Target, an archaeal ArsR family transcriptional regulator: MGQQEIYKLMKKKDKWMSCREISECVGTSQSTASTSLRKLHDQKEILRKNRSSQYLKGVKVSVYLWRIKPLELDDDTLEH

Starting antibody Fv: VH: QVQLQQSGADLVRPGASVKLSCTASGFTITDYYMHWVKQRPEQGLEWIGRIDPEDGETKYAPKFQDKATLTADTSSNTAYLQLSSLTSEDTAVYYCGRTQGKDSWGQGTTLTVSS VL: DIVMTQSQKLMSTSVGDRVSITCKASQIVDDDLAWYQQKPGQSPKPLIYLASLRLTGVPDRFTGSGSGTDFTLTINNVQSDDLADYFCLQRYSEPYTFGAGTKLELK

The two are predicted to dock like this:
Amino acid sequence: MGQQEIYKLMKKKDKWMSCREISECVGTSQSTASTSLRKLHDQKEILRKNRSSQYLKGVKVSVYLWRIKPLELDDDTLEH
Amino acid sequence: QVQLQQSGADLVRPGASVKLSCTASGFTITDYYMHWVKQRPEQGLEWIGRIDPEDGETKYAPKFQDKATLTADTSSNTAYLQLSSLTSEDTAVYYCGRTQGKDSWGQGTTLTVSS
Amino acid sequence: DIVMTQSQKLMSTSVGDRVSITCKASQIVDDDLAWYQQKPGQSPKPLIYLASLRLTGVPDRFTGSGSGTDFTLTINNVQSDDLADYFCLQRYSEPYTFGAGTKLELK
């Protein structure tokens, strides 16, 4: 149920959102939201891009943004 | 098949109010924000605002805050734009839209405000 | 409000040419820029979302590029069917704002 709520939110918002922003909007933990976002992305229902990267204790940590995949895109144009 | 069918052209007097409709088929409006846009030849396209039909939440561009009222009727899958205190500046074509997909705009409603 | 400037109001071209229509934002809009085509008597039709993502049915001779503030719609091998008005739209920040449009016509 959390995955469906996140997908619906993303369809309405139609903008790049962080996992934190999404979790706050639907009222779930960032861990739960992250799991749902990865599943939706693996299913090719949403897009992901790298917002920023920084190092924490010598390890590169990336922050991603997520967005609903625009409907009816030409298959040749998808590079995300 | 996604379609947005808008109400027909209207001719109204200054000072009156009008309510334009936009009925969706092929999708449920509660799944999207619904947007409204005004088009005039010399002023181009202007975003009026949007509504979340699920809870009625609205956002307006500042210049339309006191002119436009957006509503939705989920049982008829229809969004509405009400314009008040009409003047000649309100003469325009009005479009409703969903922000996704190739058939995402209605056909437009021509409003003429004439004394 | 973010102002979207299309400095070319009218562009004259010939069939087979390459045309570049520009759009400049007064503030950063990231990649949240769409391109629309409008023919007389018709509603605007979306061509490109997110600066560069072409919709199904849009000929591949249309390409979008740019990010941040400077965006370009390029039409390669212009056809007579491409004669229309072209608008950019930013959806990065409300209120959403459109460019004034660029009309493409034959010489």

The site spans helical residues K11, K12 and T77, strand residues L47, K49, R67 and I68, and loop residues including D14, W16 and P70 to D74. Antibody residues carry H: (heavy) or L: (light) and are numbered sequentially along each chain; target residues have no prefix. All structures and outcomes here reflect a computational model's reading of the interface, not experiment. Each mutant is built on and compared with the reference, the best design so far.

## Mutant 1

H:D31E with H:Y33Q, both in CDR-H1, is predicted to boost binding. The longer acid keeps the salt bridge to K11, while glutamine only grazes K12, where tyrosine packed against K12 and K13. These contacts do not explain the gain. Both mutations enter the reference.

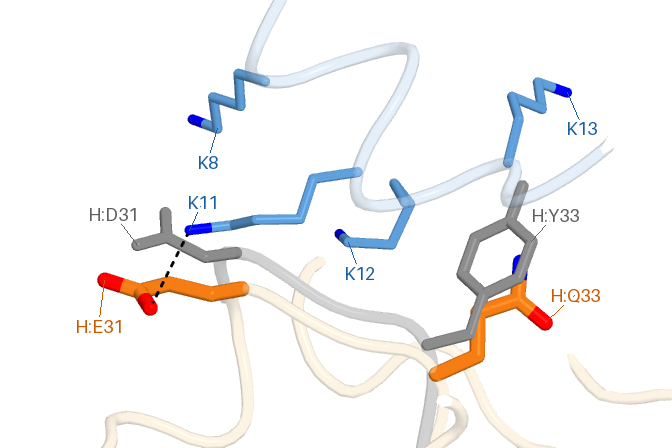
H:D31E and H:Y33Q near K11, K12 and K13, with old side chains gray, new ones orange and target residues blue. Each close-up shows one of several predicted models, with close polar atoms joined by dashes; the text counts only contacts that most of the models share.

## Mutant 2

L:R54K with L:L55W, in CDR-L2, is expected to enhance affinity. Lysine loses the D74 salt bridge but retains the backbone hydrogen bonds to D74 and T77. Tryptophan lays its broad ring against P70, E72 and L73, a loop that leucine merely brushed, and L:Y49 gains hydrogen bonds to D14 and R67. Better filling of this surface plausibly helps. Both mutations carry forward.

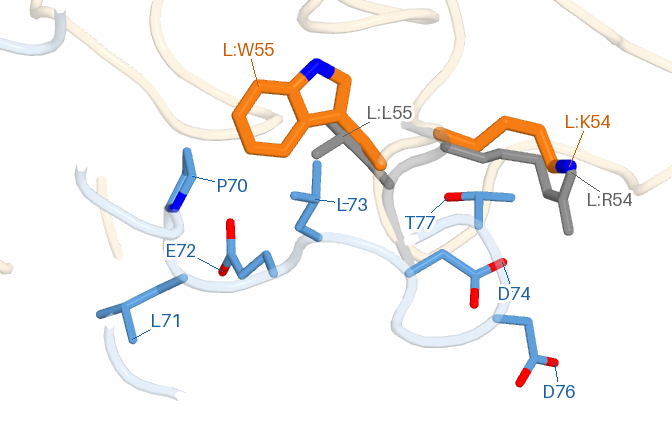
L:R54K and L:L55W beside P70 to D74 and T77.

## Mutant 3

H:D52S with L:Y49S is predicted to be strongly deleterious. In CDR-H2, serine gives up the K12 salt bridge. At framework position L:49, it is too short to replace tyrosine's hydrogen bonds to D14 and R67 or its packing on P70 and L73. Either loss could be responsible.

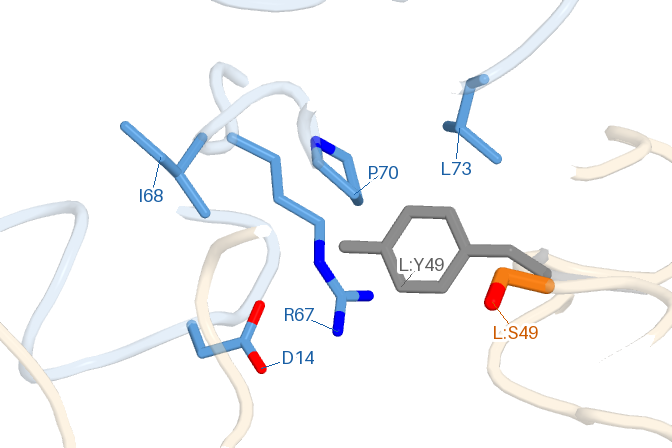
L:Y49S with D14, R67, P70 and L73.

## Mutant 4

H:D52Y with L:D30Q is far inferior by the score. Tyrosine rests against K12 without balancing its charge, and glutamine in CDR-L1 forfeits the K49 salt bridge. H:D55 picks up K12, but H:E31 loses its bridge to K11. Removing acids that face lysines appears costly.

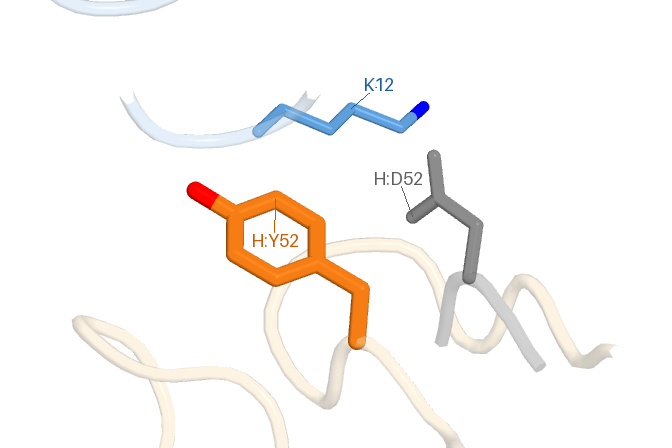
H:D52Y beside K12.

## Mutant 5

H:E31D with H:Q100T is predicted to be neutral. Aspartate bridges both K8 and K11. In CDR-H3, threonine packs against D14, replacing glutamine's hydrogen bond to the K11 backbone and its contact with P70. Both positions may be tolerant, or the effects may cancel. The reference stands.

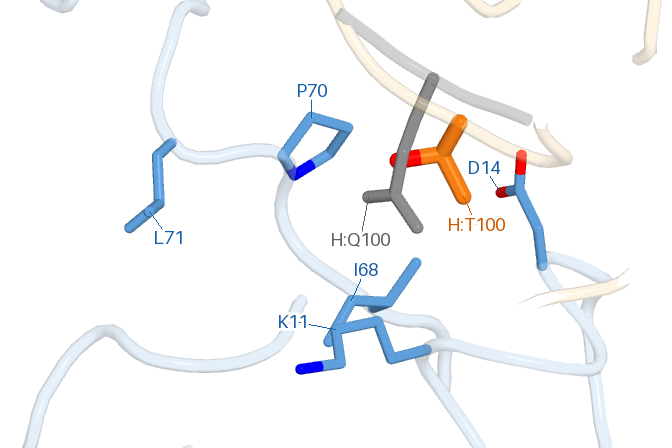
H:Q100T with K11, D14 and P70.

## Mutant 6

H:E54D with L:R91D is expected to reduce affinity. The shorter CDR-H2 acid loses its salt bridge to K12. The CDR-L3 charge reversal trades a bridge with D14 for one with R67, removing a like-charge pairing, while L:D30 loses its bridge to K49. The relief at R67 apparently fails to cover these losses.

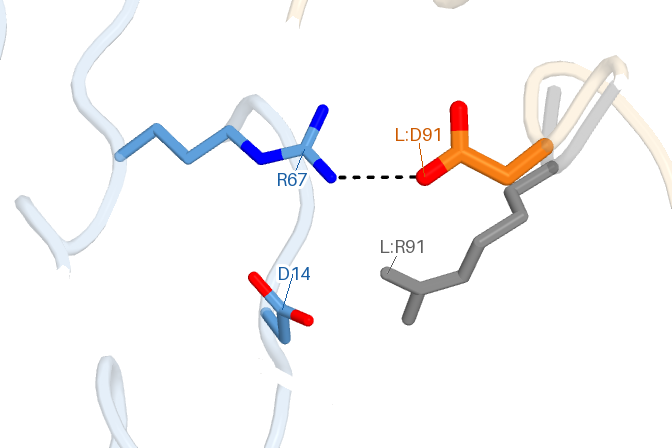
L:R91D with D14 and R67.

## Mutant 7

L:Y49N with L:L50Y is predicted to diminish binding sharply. The new CDR-L2 tyrosine packs against L47, R67 and P70 and hydrogen bonds to R67, though leucine's contact with W16 disappears. Asparagine only skims L73. A tyrosine one position along seems a poor substitute for L:Y49.

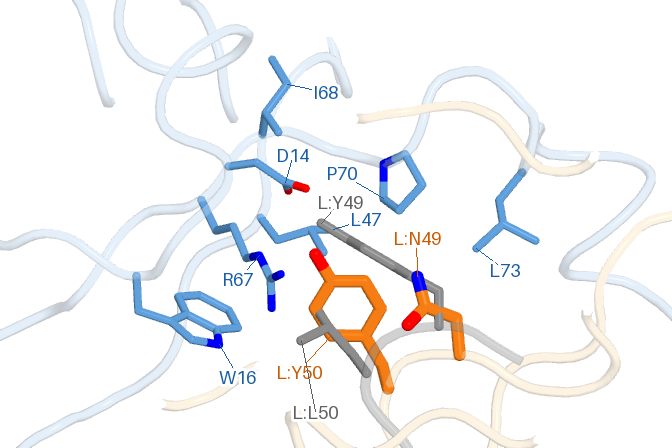
L:Y49N and L:L50Y with D14, W16, L47, R67 and P70.

## Mutant 8

L:Y49V with L:L50W also scores far below the reference. Tryptophan covers L47, R67 and P70 but not W16, and valine can neither hydrogen bond to D14 and R67 nor pack on P70. Added bulk next door again fails to compensate, and may itself be unfavorable.

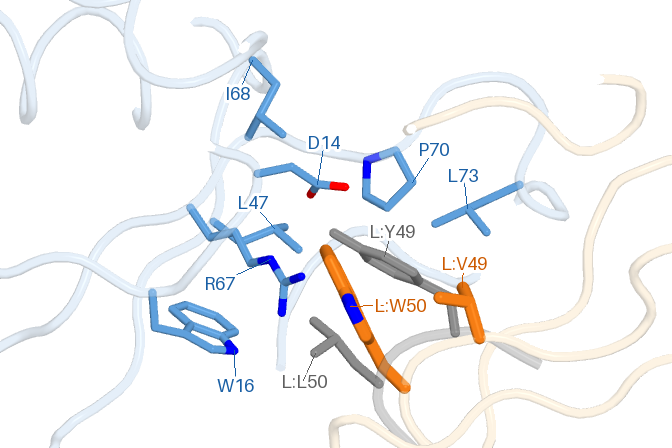
L:Y49V and L:L50W with D14, W16, L47, R67 and P70.

## Mutant 9

Reverting H:E31D and L:W55L together is predicted to be deleterious. Aspartate here loses the K11 salt bridge, and leucine makes only glancing contact with L71 and E72 in place of tryptophan's packing. Because H:E31D was tolerated in mutant 5, the missing ring is the likelier cause, although neither reversion is tested alone.

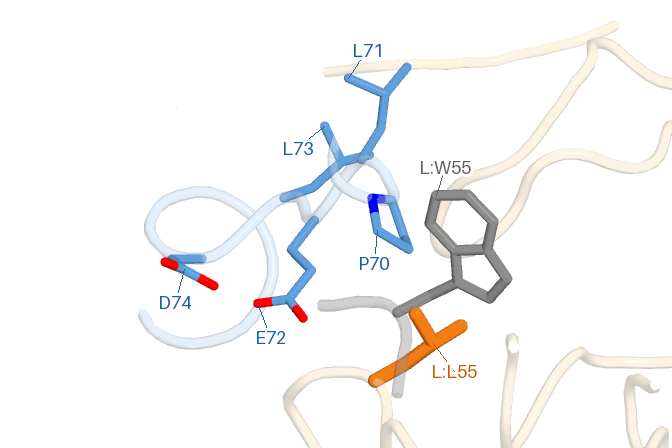
L:W55L along P70 to D74.

## Mutant 10

H:Q100D with L:W55L is expected to reduce affinity substantially. Leucine retains L73 but not P70 or E72. Aspartate loses the hydrogen bond to the K11 backbone and sits loosely near D14. An acid beside that acidic residue may compound the loss of tryptophan.

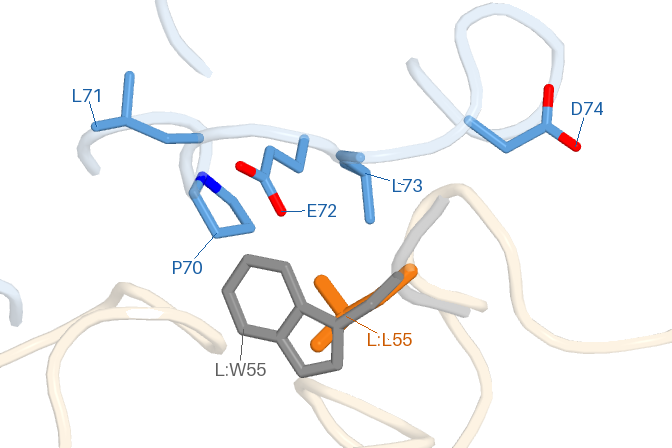
L:W55L with P70, E72 and L73.

## Mutant 11

L:D32E with L:K54D is markedly inferior by the score. Glutamate in CDR-L1 preserves the R67 salt bridge. Aspartate at L:54 keeps the backbone bond to D74 but loses its contacts with T77 and brings negative charge close to D74. Repulsion there is a plausible cause.

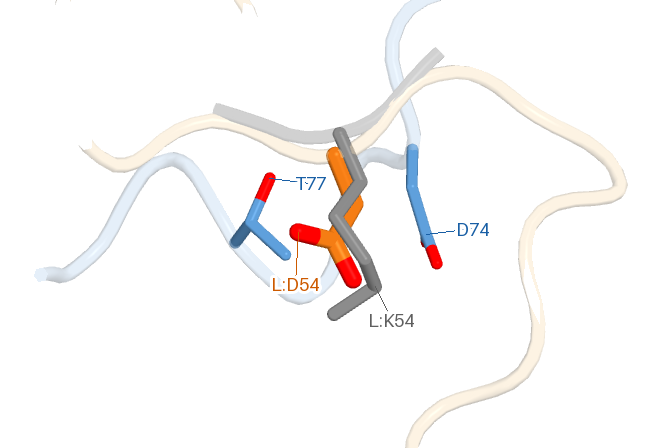
L:K54D beside D74 and T77.

## Mutant 12

H:Y32N with L:Y49F is predicted to be highly deleterious. Asparagine in CDR-H1 gives up tyrosine's packing against K11. Phenylalanine still covers P70 and L73 and contacts R67, but lacks the hydroxyl needed to hydrogen bond to D14 and R67. The ring alone may be insufficient, though H:Y32N could share the blame.

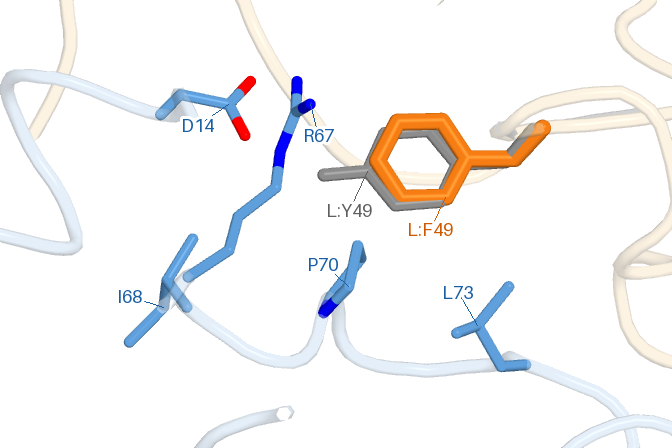
L:Y49F with D14, R67, P70 and L73.

## Mutant 13

H:Q100F with L:K54L is predicted to diminish binding. Phenylalanine packs against K11, D14, I68 and P70 but cannot hydrogen bond to the K11 backbone. Leucine keeps lysine's contacts with D74 and T77 while removing a positive charge near this acidic stretch. Wider packing seemingly does not repay the lost polarity.

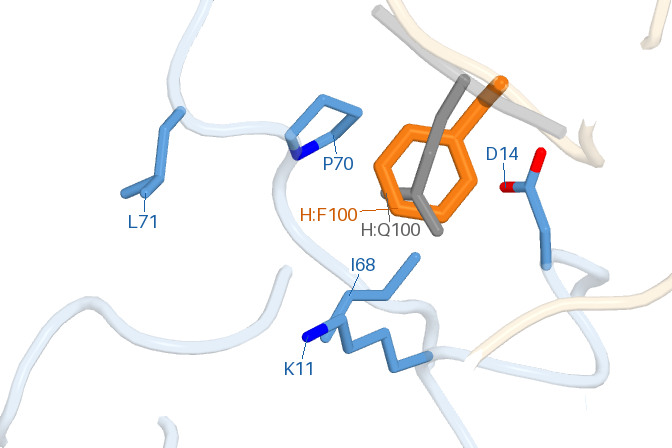
H:Q100F with K11, D14, I68 and P70.

## Mutant 14

For H:D52Y with L:D32T, expected affinity is greatly reduced. Tyrosine again keeps the K12 packing without the salt bridge, and H:D55 again steps in. Threonine forfeits the bridge to R67. As in mutant 4, losing acids on both chains probably outweighs the substitute pairing.

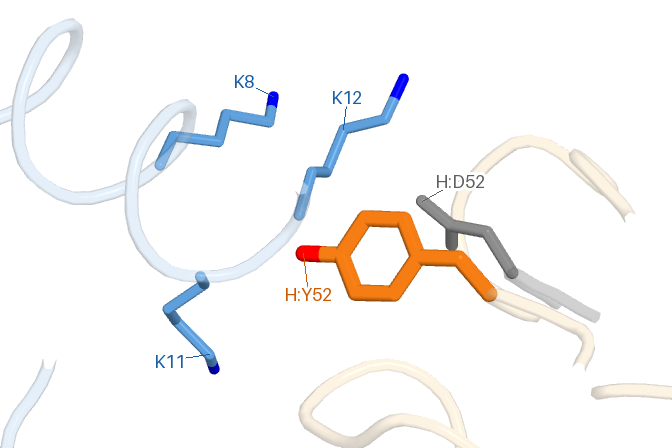
H:D52Y near K8, K11 and K12, with the old binder superimposed on the new pose.

## Mutant 15

H:Q33F with L:Y49L is far inferior by the score. Phenylalanine packs against K12, as glutamine does in the reference. Leucine holds P70 but loses L73 and the hydrogen bonds to D14 and R67, which makes L:49 the more evident source of the decline.

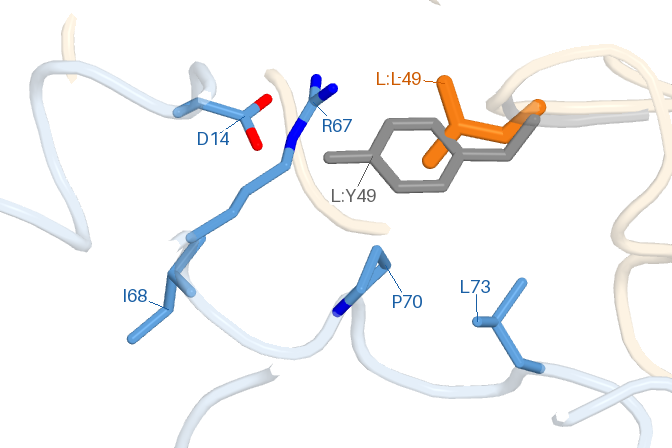
L:Y49L with D14, R67, P70 and L73.

## Mutant 16

H:K102R with L:Y49F is predicted to diminish binding severely. Arginine in CDR-H3 keeps the E72 packing and exchanges a backbone hydrogen bond for a salt bridge. Phenylalanine again packs without hydrogen bonding. A large decline with a different partner mutation strengthens the inference that the tyrosine hydroxyl matters.

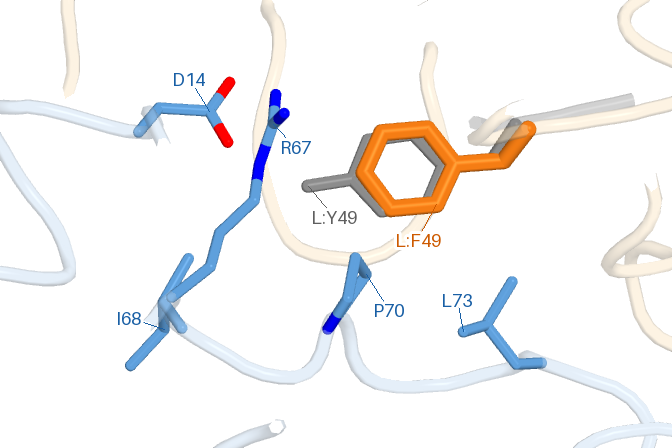
L:Y49F with D14, R67, P70 and L73.

## Final design and target preferences

The best design is mutant 2, which carries H:D31E, H:Y33Q, L:R54K and L:L55W. It is predicted to bind better than the starting Fv, and its interface is modelled with confidence.

Final sequence: VH: QVQLQQSGADLVRPGASVKLSCTASGFTITEYQMHWVKQRPEQGLEWIGRIDPEDGETKYAPKFQDKATLTADTSSNTAYLQLSSLTSEDTAVYYCGRTQGKDSWGQGTTLTVSS VL: DIVMTQSQKLMSTSVGDRVSITCKASQIVDDDLAWYQQKPGQSPKPLIYLASLKWTGVPDRFTGSGSGTDFTLTINNVQSDDLADYFCLQRYSEPYTFGAGTKLELK

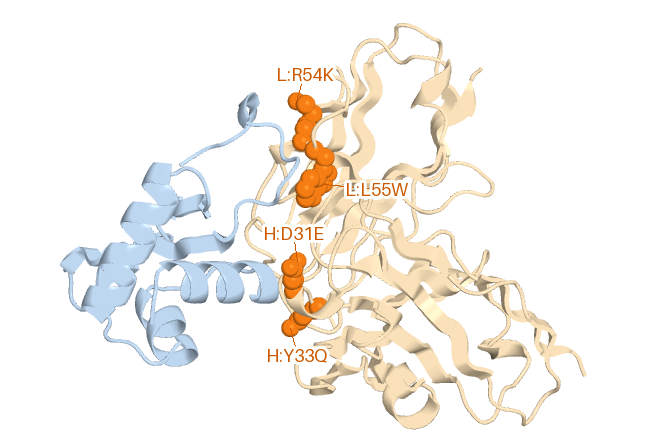
The whole final complex, with the target pale blue, the binder pale orange and side chains that differ from the start as orange spheres.

Because all mutations come in pairs, preferences at single positions are inferred. The predictions most consistently favor tyrosine at L:49, where a ring covers P70 and L73 and a hydroxyl reaches D14 and R67. They also favor tryptophan over leucine at L:55, against P70, E72 and L73. Beside it, the L:54 backbone pairs with D74, and a basic side chain appears preferable to a hydrophobic or acidic one.

The target's basic residues call for acids: H:D52 and H:E54 at K12, L:D30 and L:D31 at K49, L:D32 at R67, and glutamate or possibly aspartate at H:31, facing K11. A neutral polar residue appears to suit H:100. The predictions argue against removing these acids, placing negative charge at H:100 near D14 or at L:54 near D74, and giving up L:Y49, even with a larger aromatic at L:50.